# Changing a nanobody against a DUF2190 domain-containing protein

Our target is a DUF2190 domain-containing protein from Alphaproteobacteria.

Here is the target sequence: MKNFIQQGVNLTVPAPANTLSGDVVIIGELHGIASINAAEGADLVFVTEGVFELPKVAAEAFEIGDPVFYDAGDKLVTSVDTEPQIGVAVTVAAADSATVHVKLT

And here is the starting nanobody, numbered sequentially along the chain: EVQLVESGGGLVQPGRSLTLSCAASGFLSERSGLGWYRQAPGKQRELVAAIHRGKKDYADSVKGRFTISRDNAKNSIYLQMNSLRPEDTALYYCARIYGEDGEHEFVWGQGTQVTVSS

Co-folded model of the target and the binder:
């Protein structure tokens, strides 16, 4: 296919801020998980697919199949749907639990 | 620095209703996650209800009977308990589960006793 560039699972962009491996990355309509550390302006590699264990707002619960949003201010996933969506819950997470497994979408 | 004080517990008959109140003193952000826990004699403390930014979550055993609410102007949360059963008998605690900026250190109240008995 003459217009194929790459599979698009991993993307490389200039880091919009200092970024640590494992951070949730949101760049416009793109989102994923940083796979490397990157200083602001350096090449940042992030993965756009997969299931990740992410910290959540402890006072919120998730059921399998629930949409998962990201609060960048607190660096926690949330059920508050005014935040950007990054995926779907693939585990049940109780309201007093610390993490949830999120399939990126 | 935030302190939580529960009130409204007491002895009630099965099938009746009771409202618990929790007043916070000190700073409590509107973005905090708050909840009610209970501990029956010989049992582990369990989450009953939680509220964060208007999202409410309940233990299965109380869904449809209990309602959590928050009044930010009064710096308080409430637990409306309807259709009470003997198995709801417990010491009920108010807690801050989540502080803003990702803080997850619990702050506990002293507890208020609810007894459901004939």
């Amino acid at each position: 296919m003459k217009n194929f560039i790459q599979q698009g699972v991993n993307l490389t962009v200039p880091a919009p801020a200092n970024t640590l491996s494992g951070d949730v990355v949101i760049i416009g309509e793109l989102h994923g998980i940083a796979s490397i550390n990157a200083a602001e302006g350096a090449d940042l590699v992030f993965v756009t697919e997969g299931v990740f264990e992410l910290p959540k707002v402890a006072a919120e619960a998730f059921e399998i199949g629930d949409p998962v949003f990201y609060d960048a201010g607190d660096k926690l996933v949330t059920s508050v749907d005014t935040e950007p969506q990054i995926g779907v819950a693939v585990t049940v997470a109780a309201a007093d639990s610390a993490t949830v497994h999120v399939k990126l979408t | 620095e935030v302190q939580l004080v529960e009130s409204g517990g007491g002895l009630v008959q099965p099938g009746r209703s009771l409202t618990l109140s929790c007043a916070a003193s000190g700073f409590l952000s509107e973005r905090s996650g708050l909840g009610w826990y209970r501990q029956a004699p010989g049992k582990q403390r369990e989450l009953v209800a939680a509220i964060h930014r208007g999202k409410k979550d309940y233990a299965d055993s109380v869904k449809g009977r209990f309602t959590i609410s928050r009044d930010n102007a009064k710096n308080s949360i409430y637990l409306q308990m309807n259709s009470l059963r003997p198995e709801d008998t417990a010491l009920y605690y108010c807690a801050r589960i989540y502080g803003e900026d990702g803080e997850h250190e619990f702050v506990w109240g002293q507890g208020t006793q609810v007894t459901v008995s004939s």

Every structure and binding effect we discuss is a computational prediction, not a measurement.

## 1. Position 99

The variant with G to N at position 99 is predicted to be a weaker binder than the parent sequence, our best design so far. The binder's G99, in CDR3, has no stable contact with the target, and the mutant cannot be placed reliably. Perhaps the loop, as it sits here, needs glycine's small size or flexibility. We keep the parent sequence.

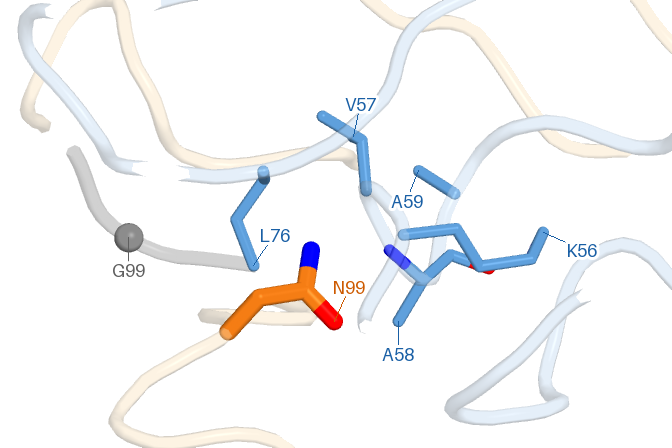
G to N at position 99, overlaid on the parent's pose, with the old residue gray, the new one orange and target K56, A58 and L76 blue. Here and below, any dashes link polar atoms that lie close in one sampled model; a bond that most other predictions lack is treated as absent in the text.

## 2. Position 106

Relative to the parent sequence, F to Y at position 106 gives a predicted equivalent binder. The binder's F106, in CDR3, has no lasting contact, and tyrosine only grazes target D96. Elsewhere, binder D57 gains packing against target E60, while binder H104 loses target L76. These may cancel out, and we stay with F106.

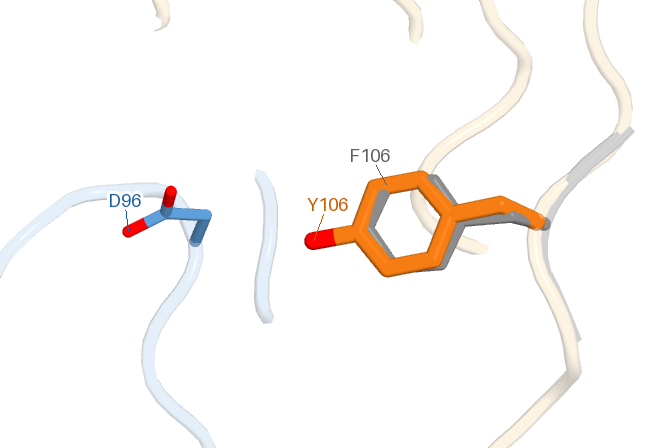
F to Y at position 106, beside target D96.

## 3. Positions 34 and 57

The thing to know about L to R at position 34, with D to Y at position 57, is that the pair weakens the predicted interaction. In CDR1, L34 only brushes target A59. In CDR2, D57 rests against target A61 and hydrogen-bonds to its backbone. The mutant's placement is uncertain, so we cannot blame either change alone, and both are dropped.

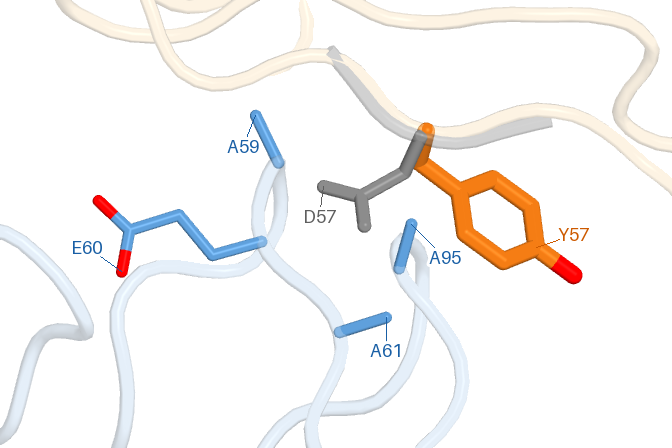
D to Y at position 57, overlaid on the parent's pose near target E60, A61 and A95.

## 4. Position 53

The variant with R to N at position 53 is modelled as a weaker binder than the parent sequence. The binder's R53, in CDR2, forms salt bridges with target D71 and E83 and lies against target V80. Asparagine is short and neutral, which plausibly explains why the mutant finds no convincing fit. We keep arginine.

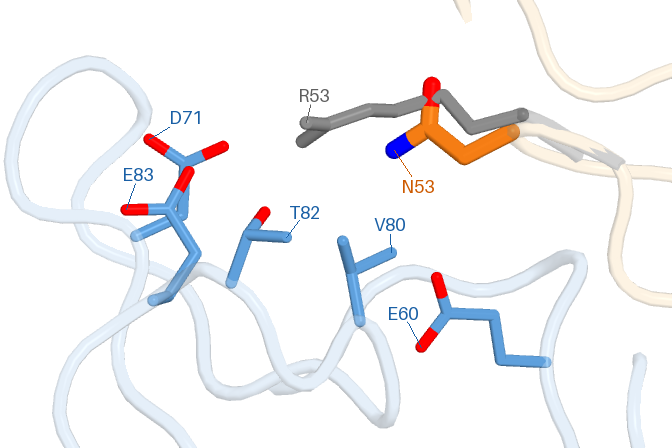
R to N at position 53, overlaid on the parent's pose near target D71, V80 and E83.

## 5. Position 55

Relative to the parent sequence, K to N at position 55 makes a poorer predicted binder, so lysine stays. This CDR2 residue hardly reaches target S79, yet the mutant has no dependable pose. The contacts don't explain this one.

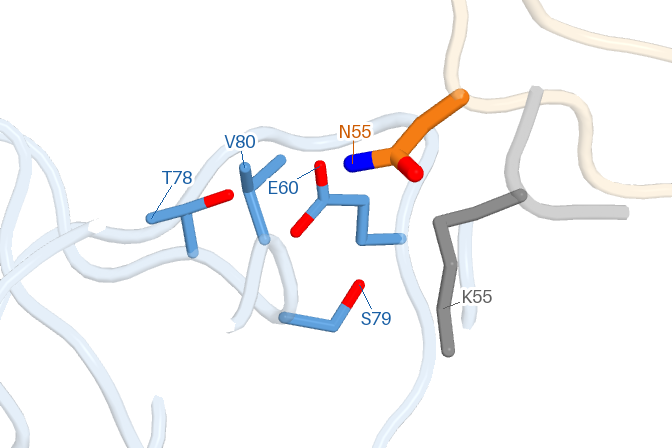
K to N at position 55, with target E60, S79 and V80.

## 6. Positions 34 and 98

What to know about L to F at position 34, with Y to L at position 98, is that together they weaken the computed interaction. Binder L34 is marginal to the interface, but Y98, in CDR3, sits against target V57 and L76 and hydrogen-bonds to target D74. Leucine's side chain cannot make that bond, though without a trustworthy pose either change could be responsible. We keep neither.

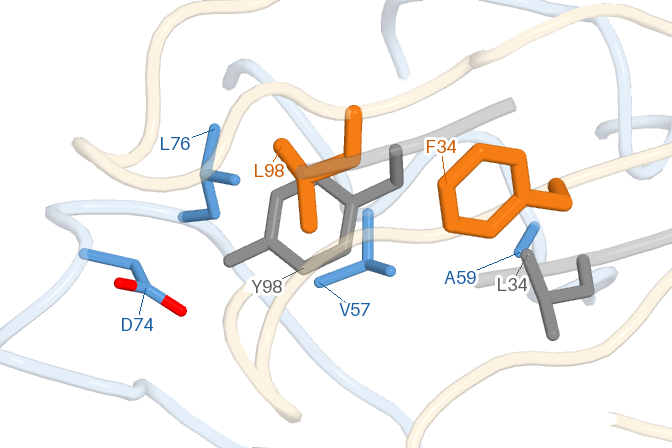
Y to L at position 98 and L to F at position 34, with target V57, A59, D74 and L76.

## 7. Positions 98 and 101

The variant with Y to I at position 98 and D to T at position 101 is expected to bind more weakly than the parent sequence. In CDR3, D101 hydrogen-bonds through its backbone to target D74, bringing two negative charges close. Threonine would remove that repulsion, but isoleucine gives up tyrosine's ring and hydroxyl, possibly the greater cost. No clear pose emerges, and the parent sequence stands.

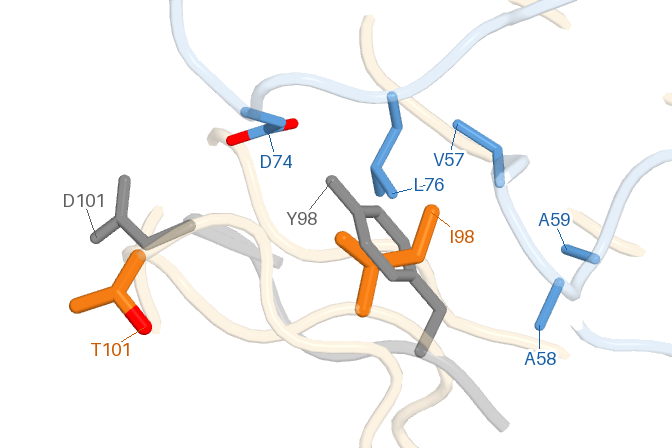
Y to I at position 98 and D to T at position 101, with target V57, D74 and L76.

## 8. Positions 57 and 98

Relative to the parent sequence, D to K at position 57 with Y to W at position 98 makes a poorer binder in the prediction. Lysine reverses the charge beside target A61, and tryptophan is bulkier than tyrosine, with no hydroxyl to offer target D74. Either might matter, but the mutant's position is too uncertain to say. We drop both.

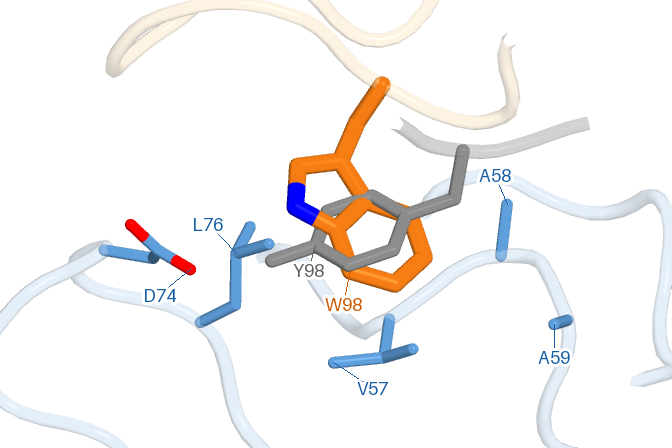
Y to W at position 98, with target V57, D74 and L76.

## 9. Positions 33 and 57

The point about G to Y at position 33, with D to N at position 57, is that the pair weakens the modelled interaction. In CDR1, G33 just reaches target A59, so a large ring may not fit. Asparagine keeps the shape of binder D57 but removes its charge. The mutant has no settled placement, and we set it aside.

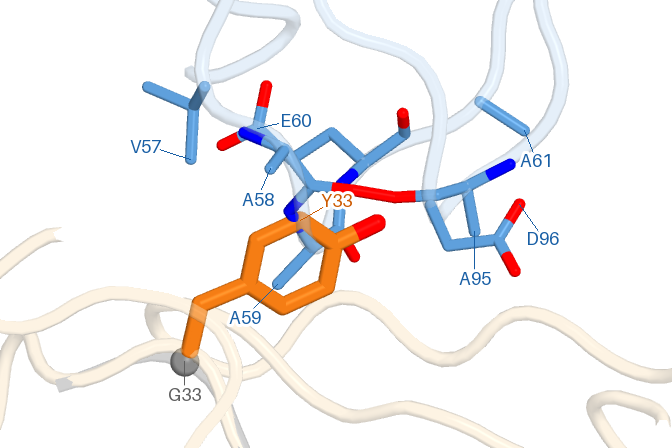
G to Y at position 33, overlaid on the parent's pose near target A58, A59 and E60.

## 10. Positions 31 and 34

The variant with R to K at position 31 and L to Y at position 34 is a weaker predicted binder than the parent sequence. In CDR1, R31 forms salt bridges with target D71 and D74. Lysine keeps the charge but may span the two acids less well. Notice, though, that every mutant replacing binder L34, this one included, lacks a reliable pose, so that leucine may support the nanobody's own structure. Neither change stays.

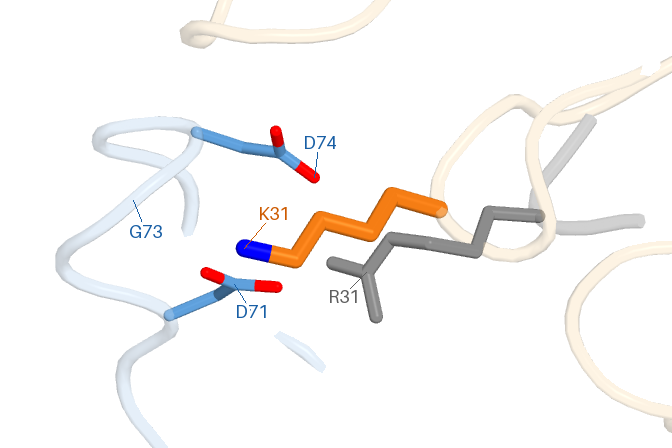
R to K at position 31, with target D71, G73 and D74.

## 11. Positions 53 and 104

Relative to the parent sequence, R to K at position 53 with H to I at position 104 makes a better predicted binder. In CDR3, H104 lies against target A58 and L76, whereas isoleucine settles onto the target loop of D96, S97 and A98. The pose shifts, and target D96 gains a hydrogen bond from framework Y37 and packing from binder I97.

There are costs. Binder K53 lacks arginine's salt bridges and only skims target V80. Binder R31 trades its salt bridges for packing against target D74, and binder Y98 leaves target V57. The new loop contacts seem to outweigh all this, although neither change is tested alone. This mutant becomes the parent sequence.

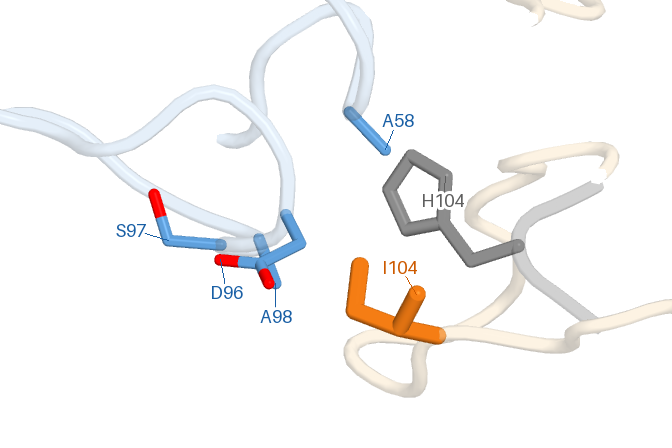
H to I at position 104, with the old binder overlaid on the new pose near target A58, D96, S97 and A98.

## 12. Position 99

The thing to know about G to N at position 99, on this parent sequence, is that it strengthens the predicted interaction. Glycine scarcely meets target A58, but asparagine hydrogen-bonds to the backbone of target K56 and A98 and leans on target L76. Binder A50 picks up target A59 as binder I97 releases it. Binder K55 gains a hydrogen bond to the backbone of target S79 and packing against target V80.

You saw this same change lose in the first mutant. Presumably the shifted pose now puts the amide within reach of its partners. We carry N99 forward.

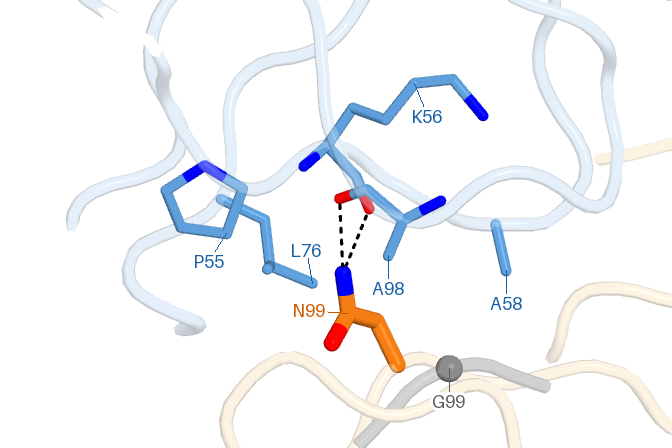
G to N at position 99, with target K56, L76 and A98.

## 13. Position 52

The variant with H to Y at position 52 is computed to be a weaker binder than the parent sequence. In CDR2, H52 contacts target V57 and E60 and hydrogen-bonds to that glutamate. Tyrosine keeps the packing and adds target V80, but loses the bond, a likely cost. Binder K55 also loses target V80, while binder D57 exchanges packing against target A95 for a hydrogen bond to the backbone of target A61. We keep histidine.

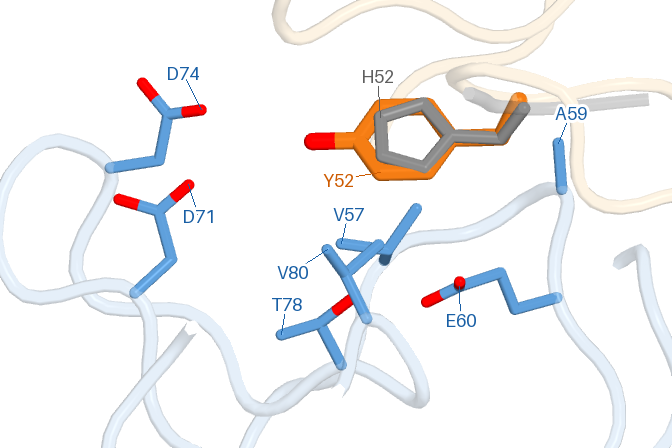
H to Y at position 52, with target V57, E60 and V80.

## 14. Position 104

Relative to the parent sequence, I to V at position 104 makes a better modelled binder. Both side chains nestle against target A58, D96, S97 and A98, so the contacts offer no explanation. Valine, one carbon smaller, may simply fit more comfortably. It joins the parent sequence.

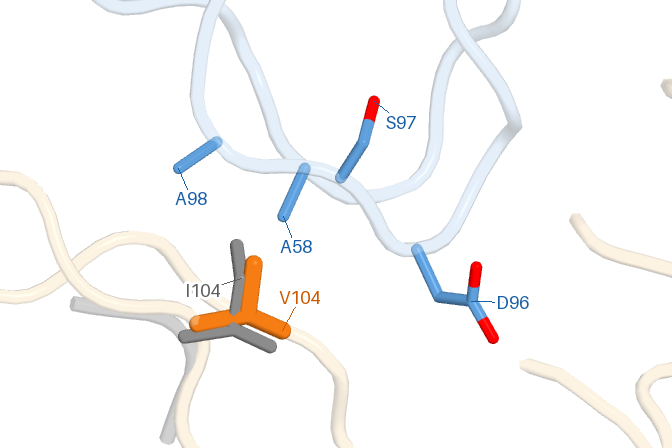
I to V at position 104, with target A58, D96, S97 and A98.

## 15. Positions 57 and 97

What to know about D to N at position 57, with I to P at position 97, is that together they greatly weaken the predicted interaction. Binder D57 now rests on target A61 and A95, and I97, in CDR3, on target A58 and D96. The mutant cannot be positioned with confidence. Proline may distort the base of CDR3, but its effect isn't isolated. Both changes go.

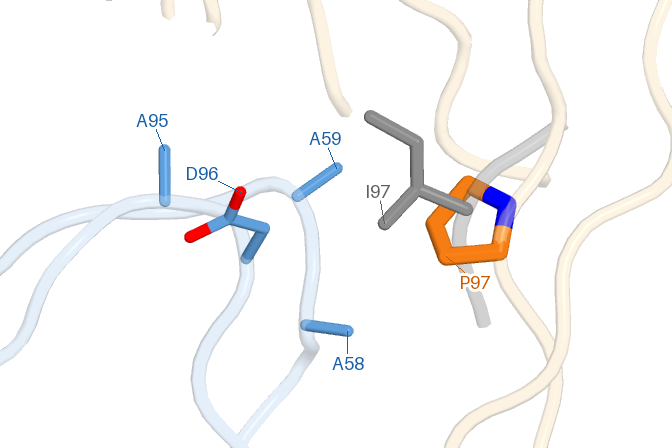
I to P at position 97, overlaid on the parent's pose near target A58 and D96.

## 16. Positions 53 and 97

The variant with K to Y at position 53 and I to Y at position 97 is predicted to be a far weaker binder than the parent sequence. Binder K53 contacts target V80, and binder I97 fits against target A58 and D96. Aromatic rings may crowd either site, though we have no credible pose to check. We keep the parent sequence.

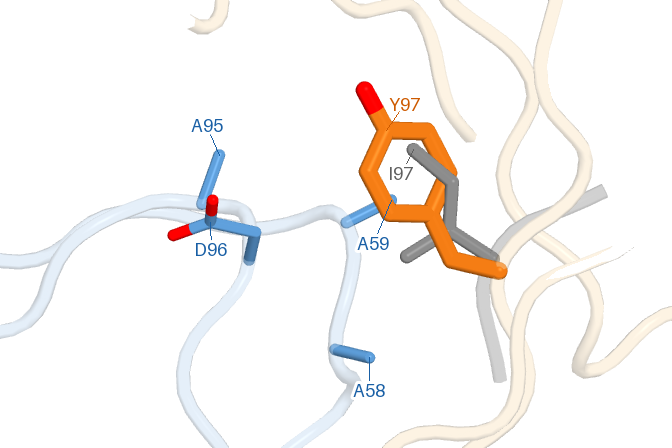
I to Y at position 97, with target A58, A59 and D96.

## 17. Positions 32 and 53

Relative to the parent sequence, S to I at position 32 with K to R at position 53 makes a better predicted binder. Position 32, in CDR1, makes no persistent target contact with either residue. Arginine keeps lysine's packing against target V80 and restores the salt bridges to target D71 and E83. That is the likelier explanation, though isoleucine could help indirectly. We carry both forward.

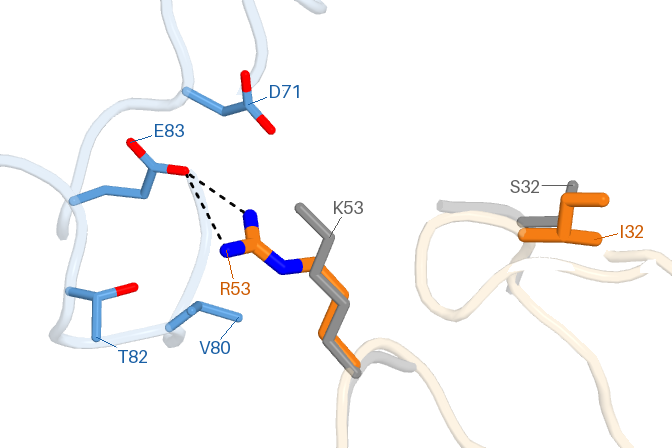
K to R at position 53 and S to I at position 32, with target D71, V80 and E83.

## 18. Positions 31 and 57

The point about R to E at position 31, with D to E at position 57, is that the pair weakens the computed interaction. In this parent sequence, binder R31 again forms salt bridges with target D71 and D74, and glutamate puts a negative charge beside both. Binder E57 retains packing against target A61 and A95 and adds target E60. Repulsion at position 31 looks the likelier cause, and we keep neither change.

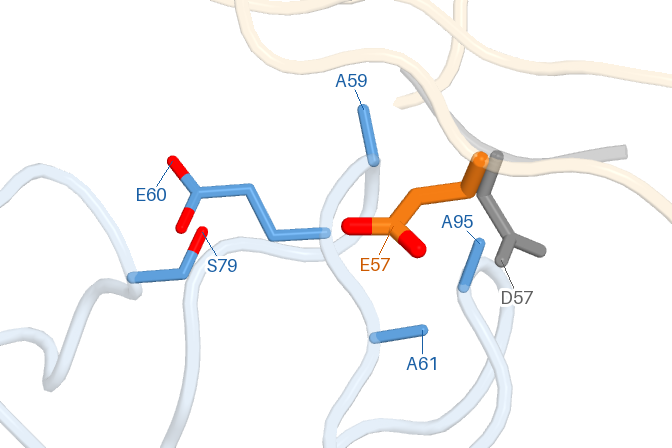
D to E at position 57, with target E60, A61 and A95.

## What this target wants from a binder

Our best design is mutant 17, predicted to bind far better than the start. It carries S to I at position 32, G to N at position 99 and H to V at position 104.

Here is its sequence: EVQLVESGGGLVQPGRSLTLSCAASGFLSERIGLGWYRQAPGKQRELVAAIHRGKKDYADSVKGRFTISRDNAKNSIYLQMNSLRPEDTALYYCARIYNEDGEVEFVWGQGTQVTVSS

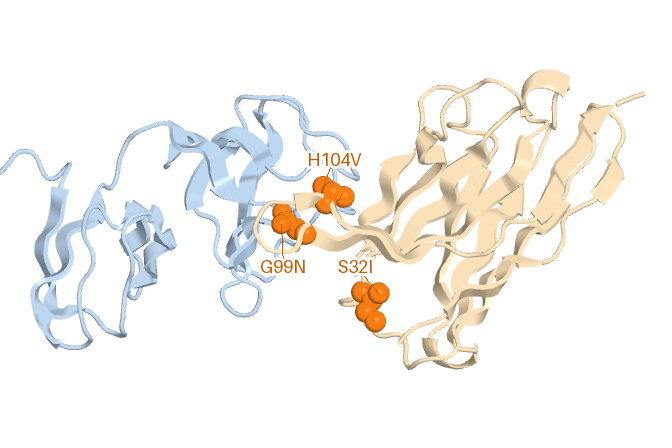
The whole final complex, with the target pale blue, the binder pale orange and side chains that differ from the start as orange spheres.

So what do the predictions favor? First, positive charge facing the target's acids: arginine at binder position 31 for target D71 and D74, and at 53 for target D71 and E83.

Second, they favor compact, branched hydrophobic side chains against target A58 and the loop around target D96, with isoleucine at binder position 97 and valine at 104. Binder Y37, L47 and F106 add contacts with that loop.

Third, they favor well-placed hydrogen bonds: binder H52 to target E60, and binder N99, where the pose allows, to the backbone of target K56 and A98.

They disfavor tyrosine at binder position 52 and asparagine at 53 or 55. Less certainly, because these changes come in pairs, they argue against an acid at 31, a large ring at 33, proline or tyrosine at 97, and replacing binder L34, D57 or Y98.